Researcher: The target is a thioredoxin-like fold domain-containing protein from a marine sediment metagenome, possibly just one domain of it: MKPNKVSITIISIPDCPPCDKLKIIIDDLLANNKFLKKYVTEVSIKRFSKKHNEFPVFQIYNNETGNLVYEVIGCYGQATVFWKLIKWIMPNGK

The starting nanobody is: EVQLVESGGGVVQPGGSLRLSCVASRITVRDNFMAWYRQTPGNQRDWLATITIKGNTFYADSVKGRFTVSRDNAKNTVYLQMNSLRPEDTALYYCRDNDDDYWGQGTLVTVSS

Modelled complex:
Amino acid sequence: MKPNKVSITIISIPDCPPCDKLKIIIDDLLANNKFLKKYVTEVSIKRFSKKHNEFPVFQIYNNETGNLVYEVIGCYGQATVFWKLIKWIMPNGK
Amino acid sequence: EVQLVESGGGVVQPGGSLRLSCVASRITVRDNFMAWYRQTPGNQRDWLATITIKGNTFYADSVKGRFTVSRDNAKNTVYLQMNSLRPEDTALYYCRDNDDDYWGQGTLVTVSS
Repeated sequence: MKPNKVSITIISIPDCPPCDKLKIIIDDLLANNKFLKKYVTEVSIKRFSKKHNEFPVFQIYNNETGNLVYEVIGCYGQATVFWKLIKWIMPNGK
Repeated sequence: EVQLVESGGGVVQPGGSLRLSCVASRITVRDNFMAWYRQTPGNQRDWLATITIKGNTFYADSVKGRFTVSRDNAKNTVYLQMNSLRPEDTALYYCRDNDDDYWGQGTLVTVSS
């Protein structure tokens, strides 16, 4: 089973401490985990979305298919972010 | 309303090249994941290529090495350069804003002798 490369987007607004916290959590995970750093190819901040009225929005794209595979509103702890990344990097048991 | 308008399709011989364009309005291509798909009759649309917000590019195995996605942010346009075209590349080609799930109308590419 071959891991997927993924991209992360954080949809953020000005003056949003939970947006800032989520970015810090993601940066810290990538700085301290070589596997995640290899397979998370991009972390981007998008400053506006007319589709969303609560922030931050945490998005994962699968680069190997071009699809948005995960989207959730809110700031989660480091362990939760880690396991969501692992889920979408690793195929579902295949 | 968001519009994506593809152009540049046509008839080309095997081994030939085409460059497709996708002009966007009411979204900014720099700020969105933009993608190319293609569709043959009776089949689902197949993903071909993505250009990310930071400009990284990703390709389906079937087109890797032959197709190149790019963008011109000043013209709000996404391109697909298609080289070494084969008869199986004959399809309707679509530009998509993958973030917001908007599609263009498509541009037809026919590869035949």

How does it sit?

Modeller: All structures and binding effects here are computed predictions, not measurements. Numbering runs sequentially along each chain, with no antibody scheme.

The binder lies across the target's strands and adjoining loops. In CDR1, Phe33 rests against target Ser7 and Tyr61, and Asn32 hydrogen-bonds to target Lys46. In CDR2, Thr52, Lys54 and Asn56 hydrogen-bond to target Glu42, while Phe58 touches target Asn63. Framework Trp47 covers the target loop from Glu64 to Gly66. In CDR3, Asn98 bonds to the backbone of target Gly66, and Asp99 and Asp100 form salt bridges with target Lys46 and Lys51 respectively. This is our first baseline.

Researcher: Can I order F58Y without worrying about losing binding?

Modeller: No, binding is predicted to drop. The mutation only adds a hydroxyl to the ring beside target Asn63, but the design has no reliable pose, so the cause is unclear.

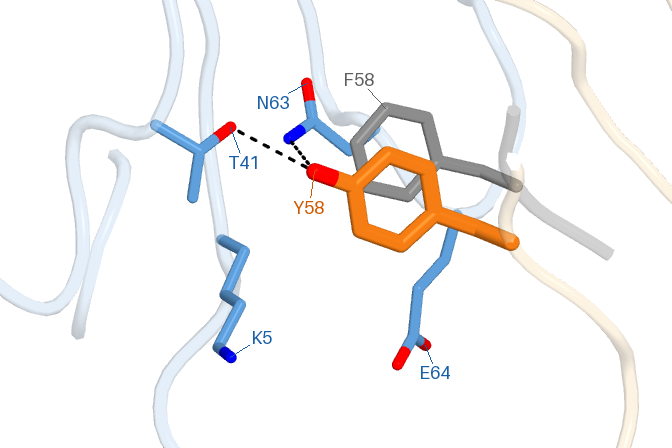
F58Y near target Lys5, Thr41, Asn63 and Glu64, with the old side chain gray, the new one orange and target residues blue. These views use one predicted model apiece and draw its polar contacts as dashes; some don't hold up in repeat predictions, and the text doesn't count them.

Researcher: Does N32V improve recognition of the target?

Modeller: No, predicted recognition worsens. Valine cannot make Asn32's hydrogen bond to target Lys46. That may be the cost, though the pose is uncertain.

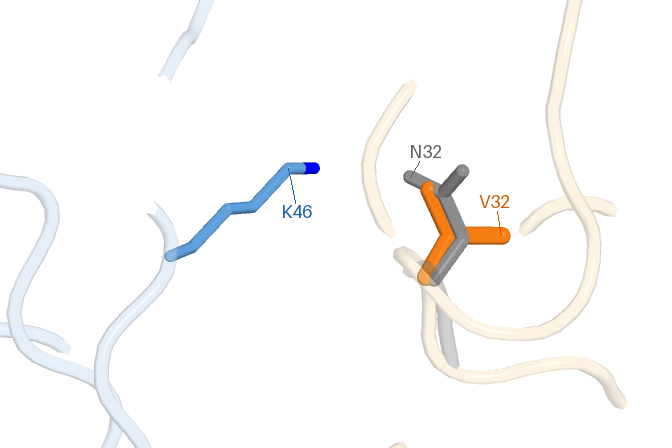
N32V laid onto the baseline pose, beside target Lys46.

Researcher: Judge N56T with D100N: does binding drop?

Modeller: Yes, it is expected to drop. Threonine has less reach toward target Glu42 than Asn56, and asparagine lacks the charge that pairs Asp100 with target Lys51. Either could matter, and no dependable pose emerges.

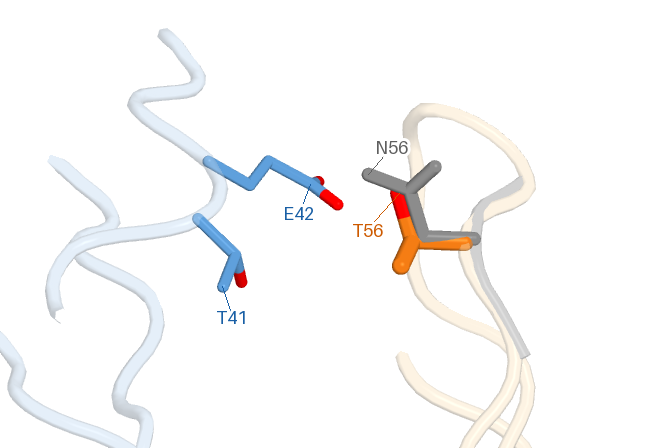
N56T laid onto the baseline pose, near target Thr41 and Glu42.

Researcher: Is K54F with N98Q safe to order?

Modeller: No, modelled binding falls. Lys54 lies against target Glu42 and bonds to the backbone of target Val43, and phenylalanine has no polar tip. Glutamine lengthens the side chain that bonds to target Gly66. With the placement unresolved, I cannot separate their effects.

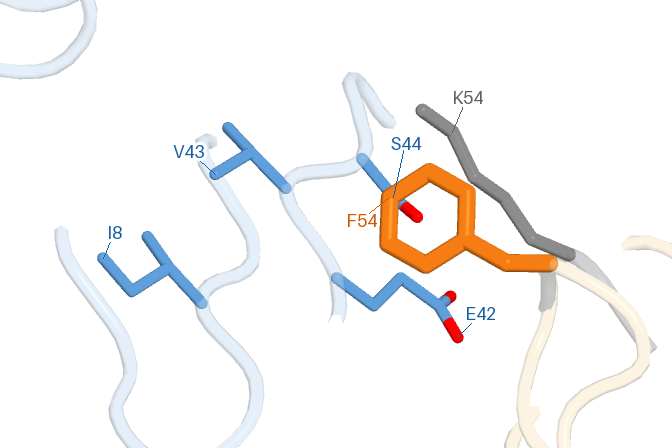
K54F laid onto the baseline pose, near target Ile8, Glu42, Val43 and Ser44.

Researcher: Do N32R and F33V improve recognition?

Modeller: No, predicted recognition worsens. Arginine would bring a positive charge near target Lys46, and valine removes the ring resting on target Ser7 and Tyr61. Both are plausible costs, but the pose is unreliable.

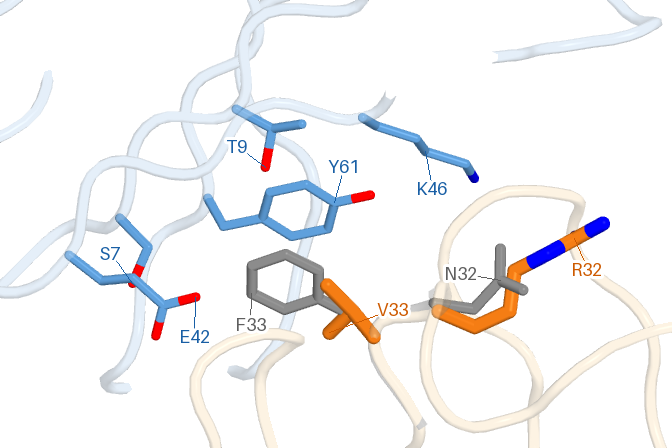
F33V and N32R laid onto the baseline pose, near target Ser7, Lys46 and Tyr61.

Researcher: Judge N98H with D99K: does binding drop?

Modeller: No, it is predicted to hold about steady. His98 trades the bond to target Gly66 for contact with target Tyr61. Lys99 loses the aspartate's links to target Lys46, Lys51 and Tyr61, and puts a like charge near Lys51. Binder Tyr37 and Thr50 gain bonds to the backbone of target Thr65 and Asn63, perhaps compensating. The baseline stays.

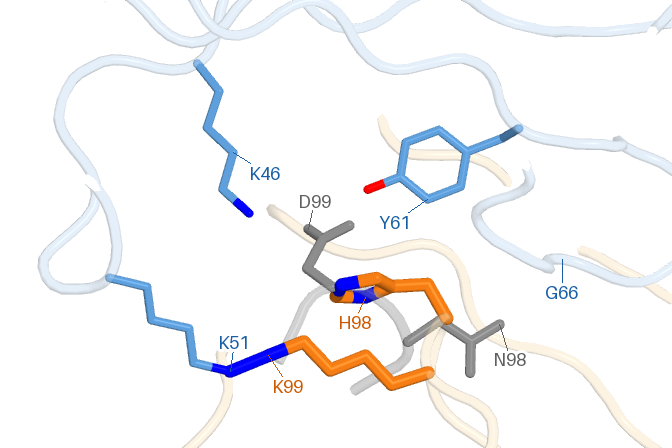
N98H and D99K among target Lys46, Lys51, Tyr61 and Gly66.

Researcher: Can I order D31N with N32Q without losing binding?

Modeller: No, expect weaker binding. Asp31 only grazes target Lys46, while Asn32 bonds to it. Removing the charge or lengthening the amide could disturb that arrangement, but there is no trustworthy pose to check.

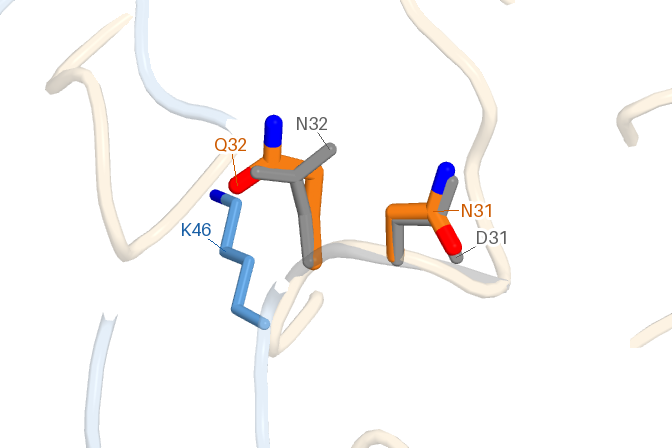
D31N and N32Q laid onto the baseline pose, beside target Lys46.

Researcher: Do F58W and D99G improve recognition?

Modeller: Yes, predicted recognition improves. Tryptophan's broader ring keeps target Asn63 and also reaches target Lys5 and Thr41. Gly99 gives up the aspartate's bonds and only brushes target Tyr61 and Leu68, but binder Asp100 takes over the salt bridge to target Lys46 and the backbone bond to Lys51. Binder Ile53 also meets target Thr9. Glycine may let the loop rearrange, though neither mutation can be credited alone. Both enter the baseline.

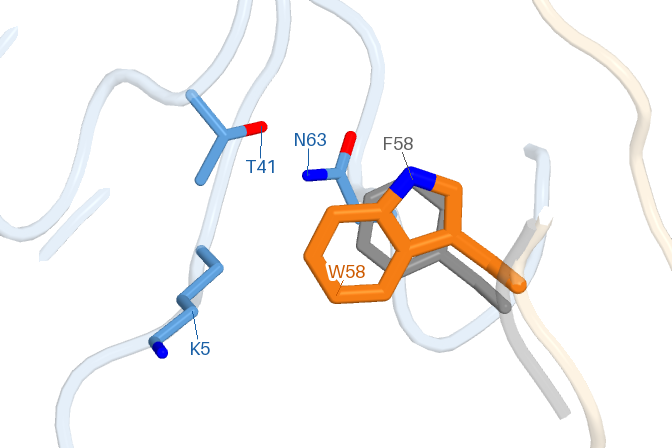
F58W beside target Lys5, Thr41 and Asn63.

Researcher: Judge F33Y with N98V: does binding drop?

Modeller: No, it climbs sharply in the prediction. Tyr33 keeps the ring against target Ser7 and Tyr61 and adds a hydrogen bond to target Thr9, which binder Ile53 no longer touches. Val98 exchanges the bond to target Gly66 for nonpolar contact with Tyr61. Binder Trp58 shifts from target Lys5 and Thr41 onto Ser7, Tyr61 and Gly66. The gain may come from these three side chains gathering around target Tyr61. Both mutations join the baseline.

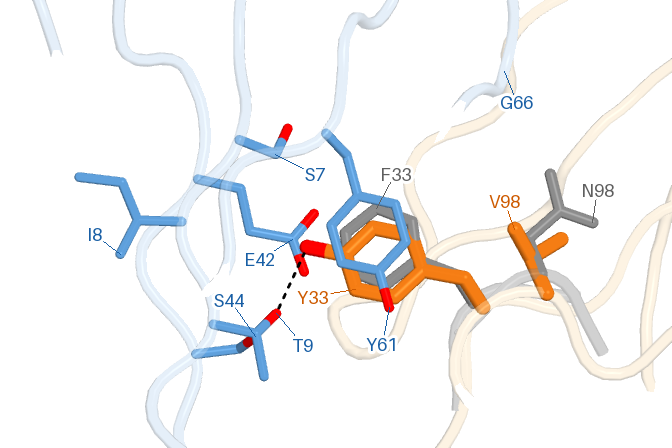
F33Y and N98V near target Ser7, Thr9, Tyr61 and Gly66.

Researcher: Can I order Y33I without losing binding?

Modeller: No, binding is expected to drop. Isoleucine still touches target Tyr61 but loses Ser7 and the bond to Thr9. Binder Trp58 slips back toward target Lys5 and Thr41, and binder Thr52 no longer presses against target Glu42. Tyrosine seems to help position its neighbours.

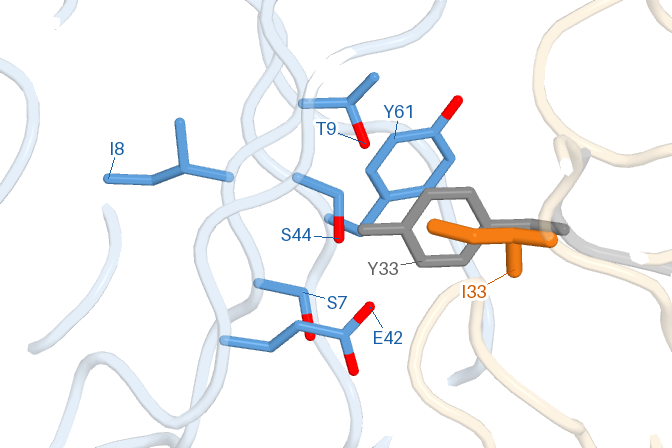
Y33I near target Ser7, Thr9, Glu42 and Tyr61.

Researcher: Does Y33V improve recognition?

Modeller: No, modelled recognition worsens. Valine likewise keeps only target Tyr61, and binder Trp58 again leaves target Ser7 and Tyr61. Binder Ile53 regains target Thr9, which apparently cannot replace the ring and its hydroxyl.

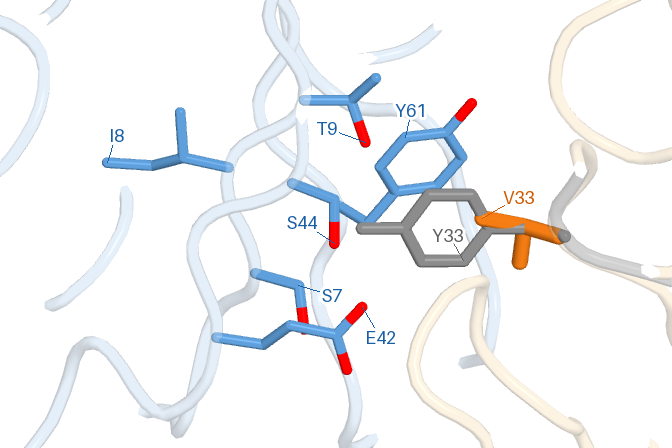
Y33V near target Ser7, Thr9 and Tyr61.

Researcher: Judge Y33I with W58F: does binding drop?

Modeller: Yes, predicted binding drops steeply. Ile33 again retains just target Tyr61, while Phe58 sits against target Thr41 and Asn63, away from Ser7, Tyr61 and Gly66. New contacts from binder Tyr37 and Val98 to target Gly66 and Asn67 do not rescue it. Y33I alone costs less, suggesting that shrinking Trp58 adds its own penalty.

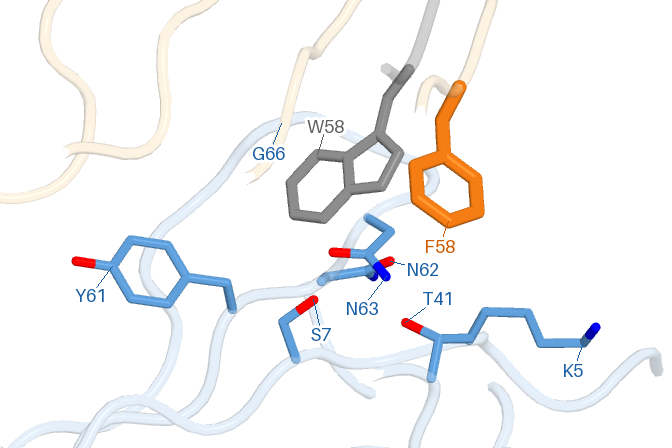
W58F near target Ser7, Thr41, Tyr61, Asn63 and Gly66.

Researcher: Is W58Y safe to order?

Modeller: No, expect a large loss of binding. Tyrosine hydrogen-bonds to target Thr41 and Asn63 but abandons Ser7, Tyr61 and Gly66. Binder Thr52 and Lys54 also lose packing against target Glu42 and Ser44 respectively. Those new polar bonds appear to be worth less than tryptophan's broad coverage.

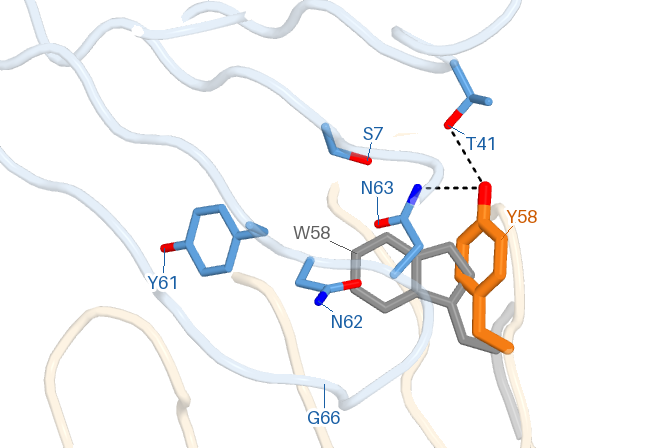
W58Y near target Ser7, Thr41, Tyr61, Asn63 and Gly66.

Researcher: Does W58L improve recognition?

Modeller: No, predicted recognition worsens. Of tryptophan's partners, leucine reaches only target Asn63, and binder Thr52 loosens against target Glu42. Being hydrophobic seems insufficient here. The contacts do not clearly explain why leucine costs less than tyrosine.

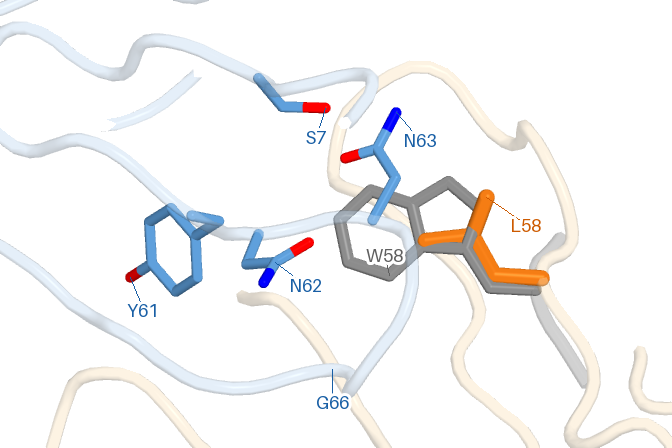
W58L near target Ser7, Tyr61, Asn63 and Gly66.

Researcher: Judge Y33L with D101N: does binding drop?

Modeller: Yes, it drops heavily in the prediction. Leu33 keeps target Tyr61 but loses Ser7 and Thr9, and binder Trp58 again moves off Ser7 and Tyr61. Asp101 in CDR3 has no steady target contact, and Asn101 merely skims target Lys51. Losing a negative charge near the target's lysines might add to the damage, but neither mutation is isolated.

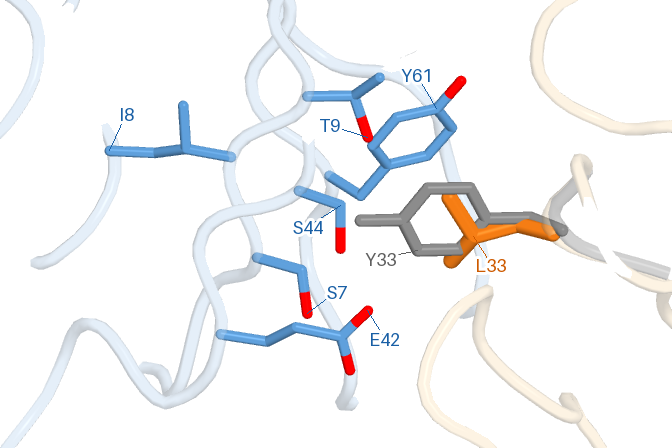
Y33L near target Ser7, Thr9, Glu42 and Tyr61.

Researcher: Can I order K54L with W58Y without losing binding?

Modeller: No, predicted binding falls sharply. Leu54 preserves the backbone bond to target Glu42 and the contact with Glu42 and Ser44, but loses the bond to target Val43. Tyr58 again settles by target Thr41 and Asn63. W58Y alone already brings a large predicted loss, so this says little about leucine.

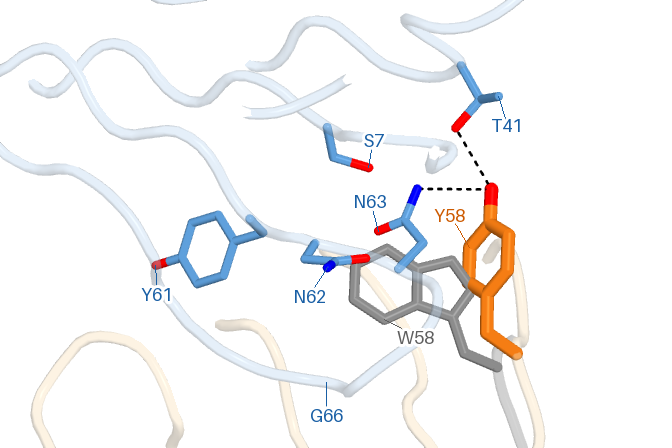
W58Y near target Thr41, Tyr61, Asn63 and Gly66.

Researcher: Does D100E improve recognition?

Modeller: Yes, modelled recognition improves. Glutamate keeps the aspartate's salt bridge to target Lys46 and hydrogen bond to Ser49. It also nestles against Ser49 and bonds to the backbone of target Lys50 and Lys51, while binder framework Val2 gains contact with Lys50. The extra methylene probably lets the same charge reach further into this loop. This design becomes the baseline.

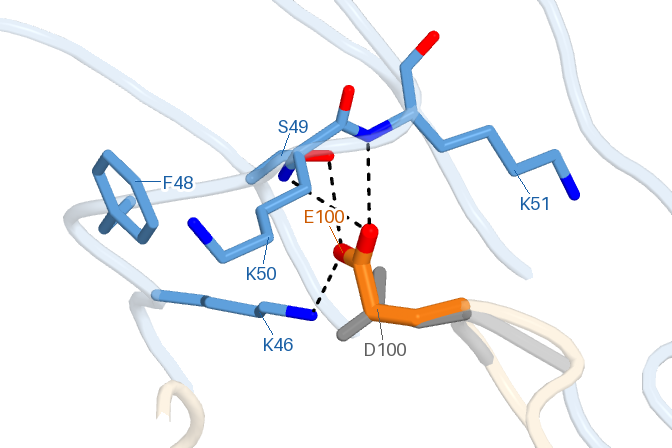
D100E beside target Lys46, Ser49, Lys50 and Lys51.

Researcher: Judge Y33E: does binding drop?

Modeller: Yes, a large drop is predicted, and the design finds no convincing pose. Glutamate removes the ring against target Ser7 and Tyr61 and would put a negative charge near target Glu42. Repulsion or burial of that charge might be responsible.

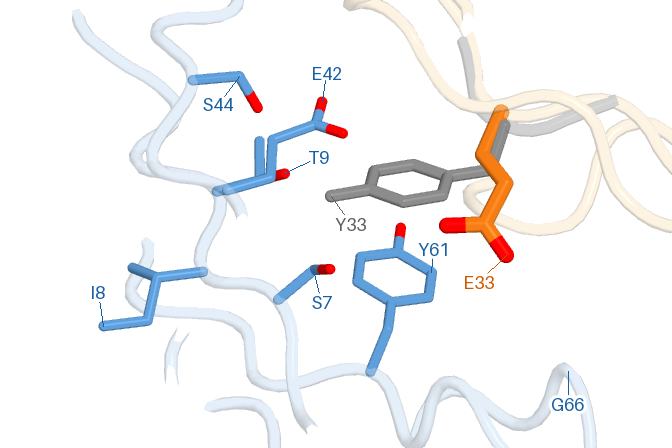
Y33E laid onto the baseline pose, near target Ser7, Thr9, Glu42 and Tyr61.

Researcher: Which design is best overall?

Modeller: The one carrying F33Y, F58W, N98V, D99G and D100E. It is predicted to bind far better than the start, with a confidently modelled interface: EVQLVESGGGVVQPGGSLRLSCVASRITVRDNYMAWYRQTPGNQRDWLATITIKGNTWYADSVKGRFTVSRDNAKNTVYLQMNSLRPEDTALYYCRDVGEDYWGQGTLVTVSS

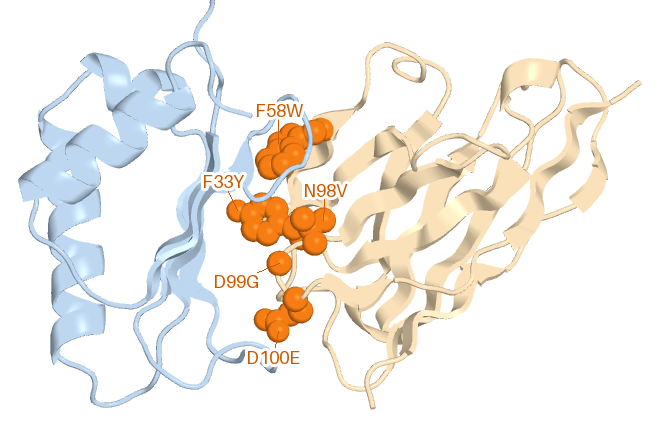
The whole final complex, with the target pale blue, the binder pale orange and side chains that differ from the start as orange spheres.

Researcher: What does this target want from a binder?

Modeller: The predictions favor broad aromatic cover over target Ser7 and Tyr61. That means tyrosine at binder position 33, whose hydroxyl reaches target Thr9, and tryptophan at 58, spanning to target Asn63 and Gly66. Val98 adds nonpolar contact there, though its benefit is never isolated.

At the target's lysine-rich loop they favor a long acidic side chain, Glu100, with Gly99 beside it. The favored design also keeps Asn32 bonded to target Lys46, Trp47 over the target's Glu64 loop, and Thr52, Lys54 and Asn56 around target Glu42, although the evidence for each of these is thinner.

They disfavor aliphatic or acidic residues at 33, smaller replacements for Trp58, and the substitutions tried at Asn32. An added hydrogen bond is not predicted to pay when it costs the packing around target Tyr61.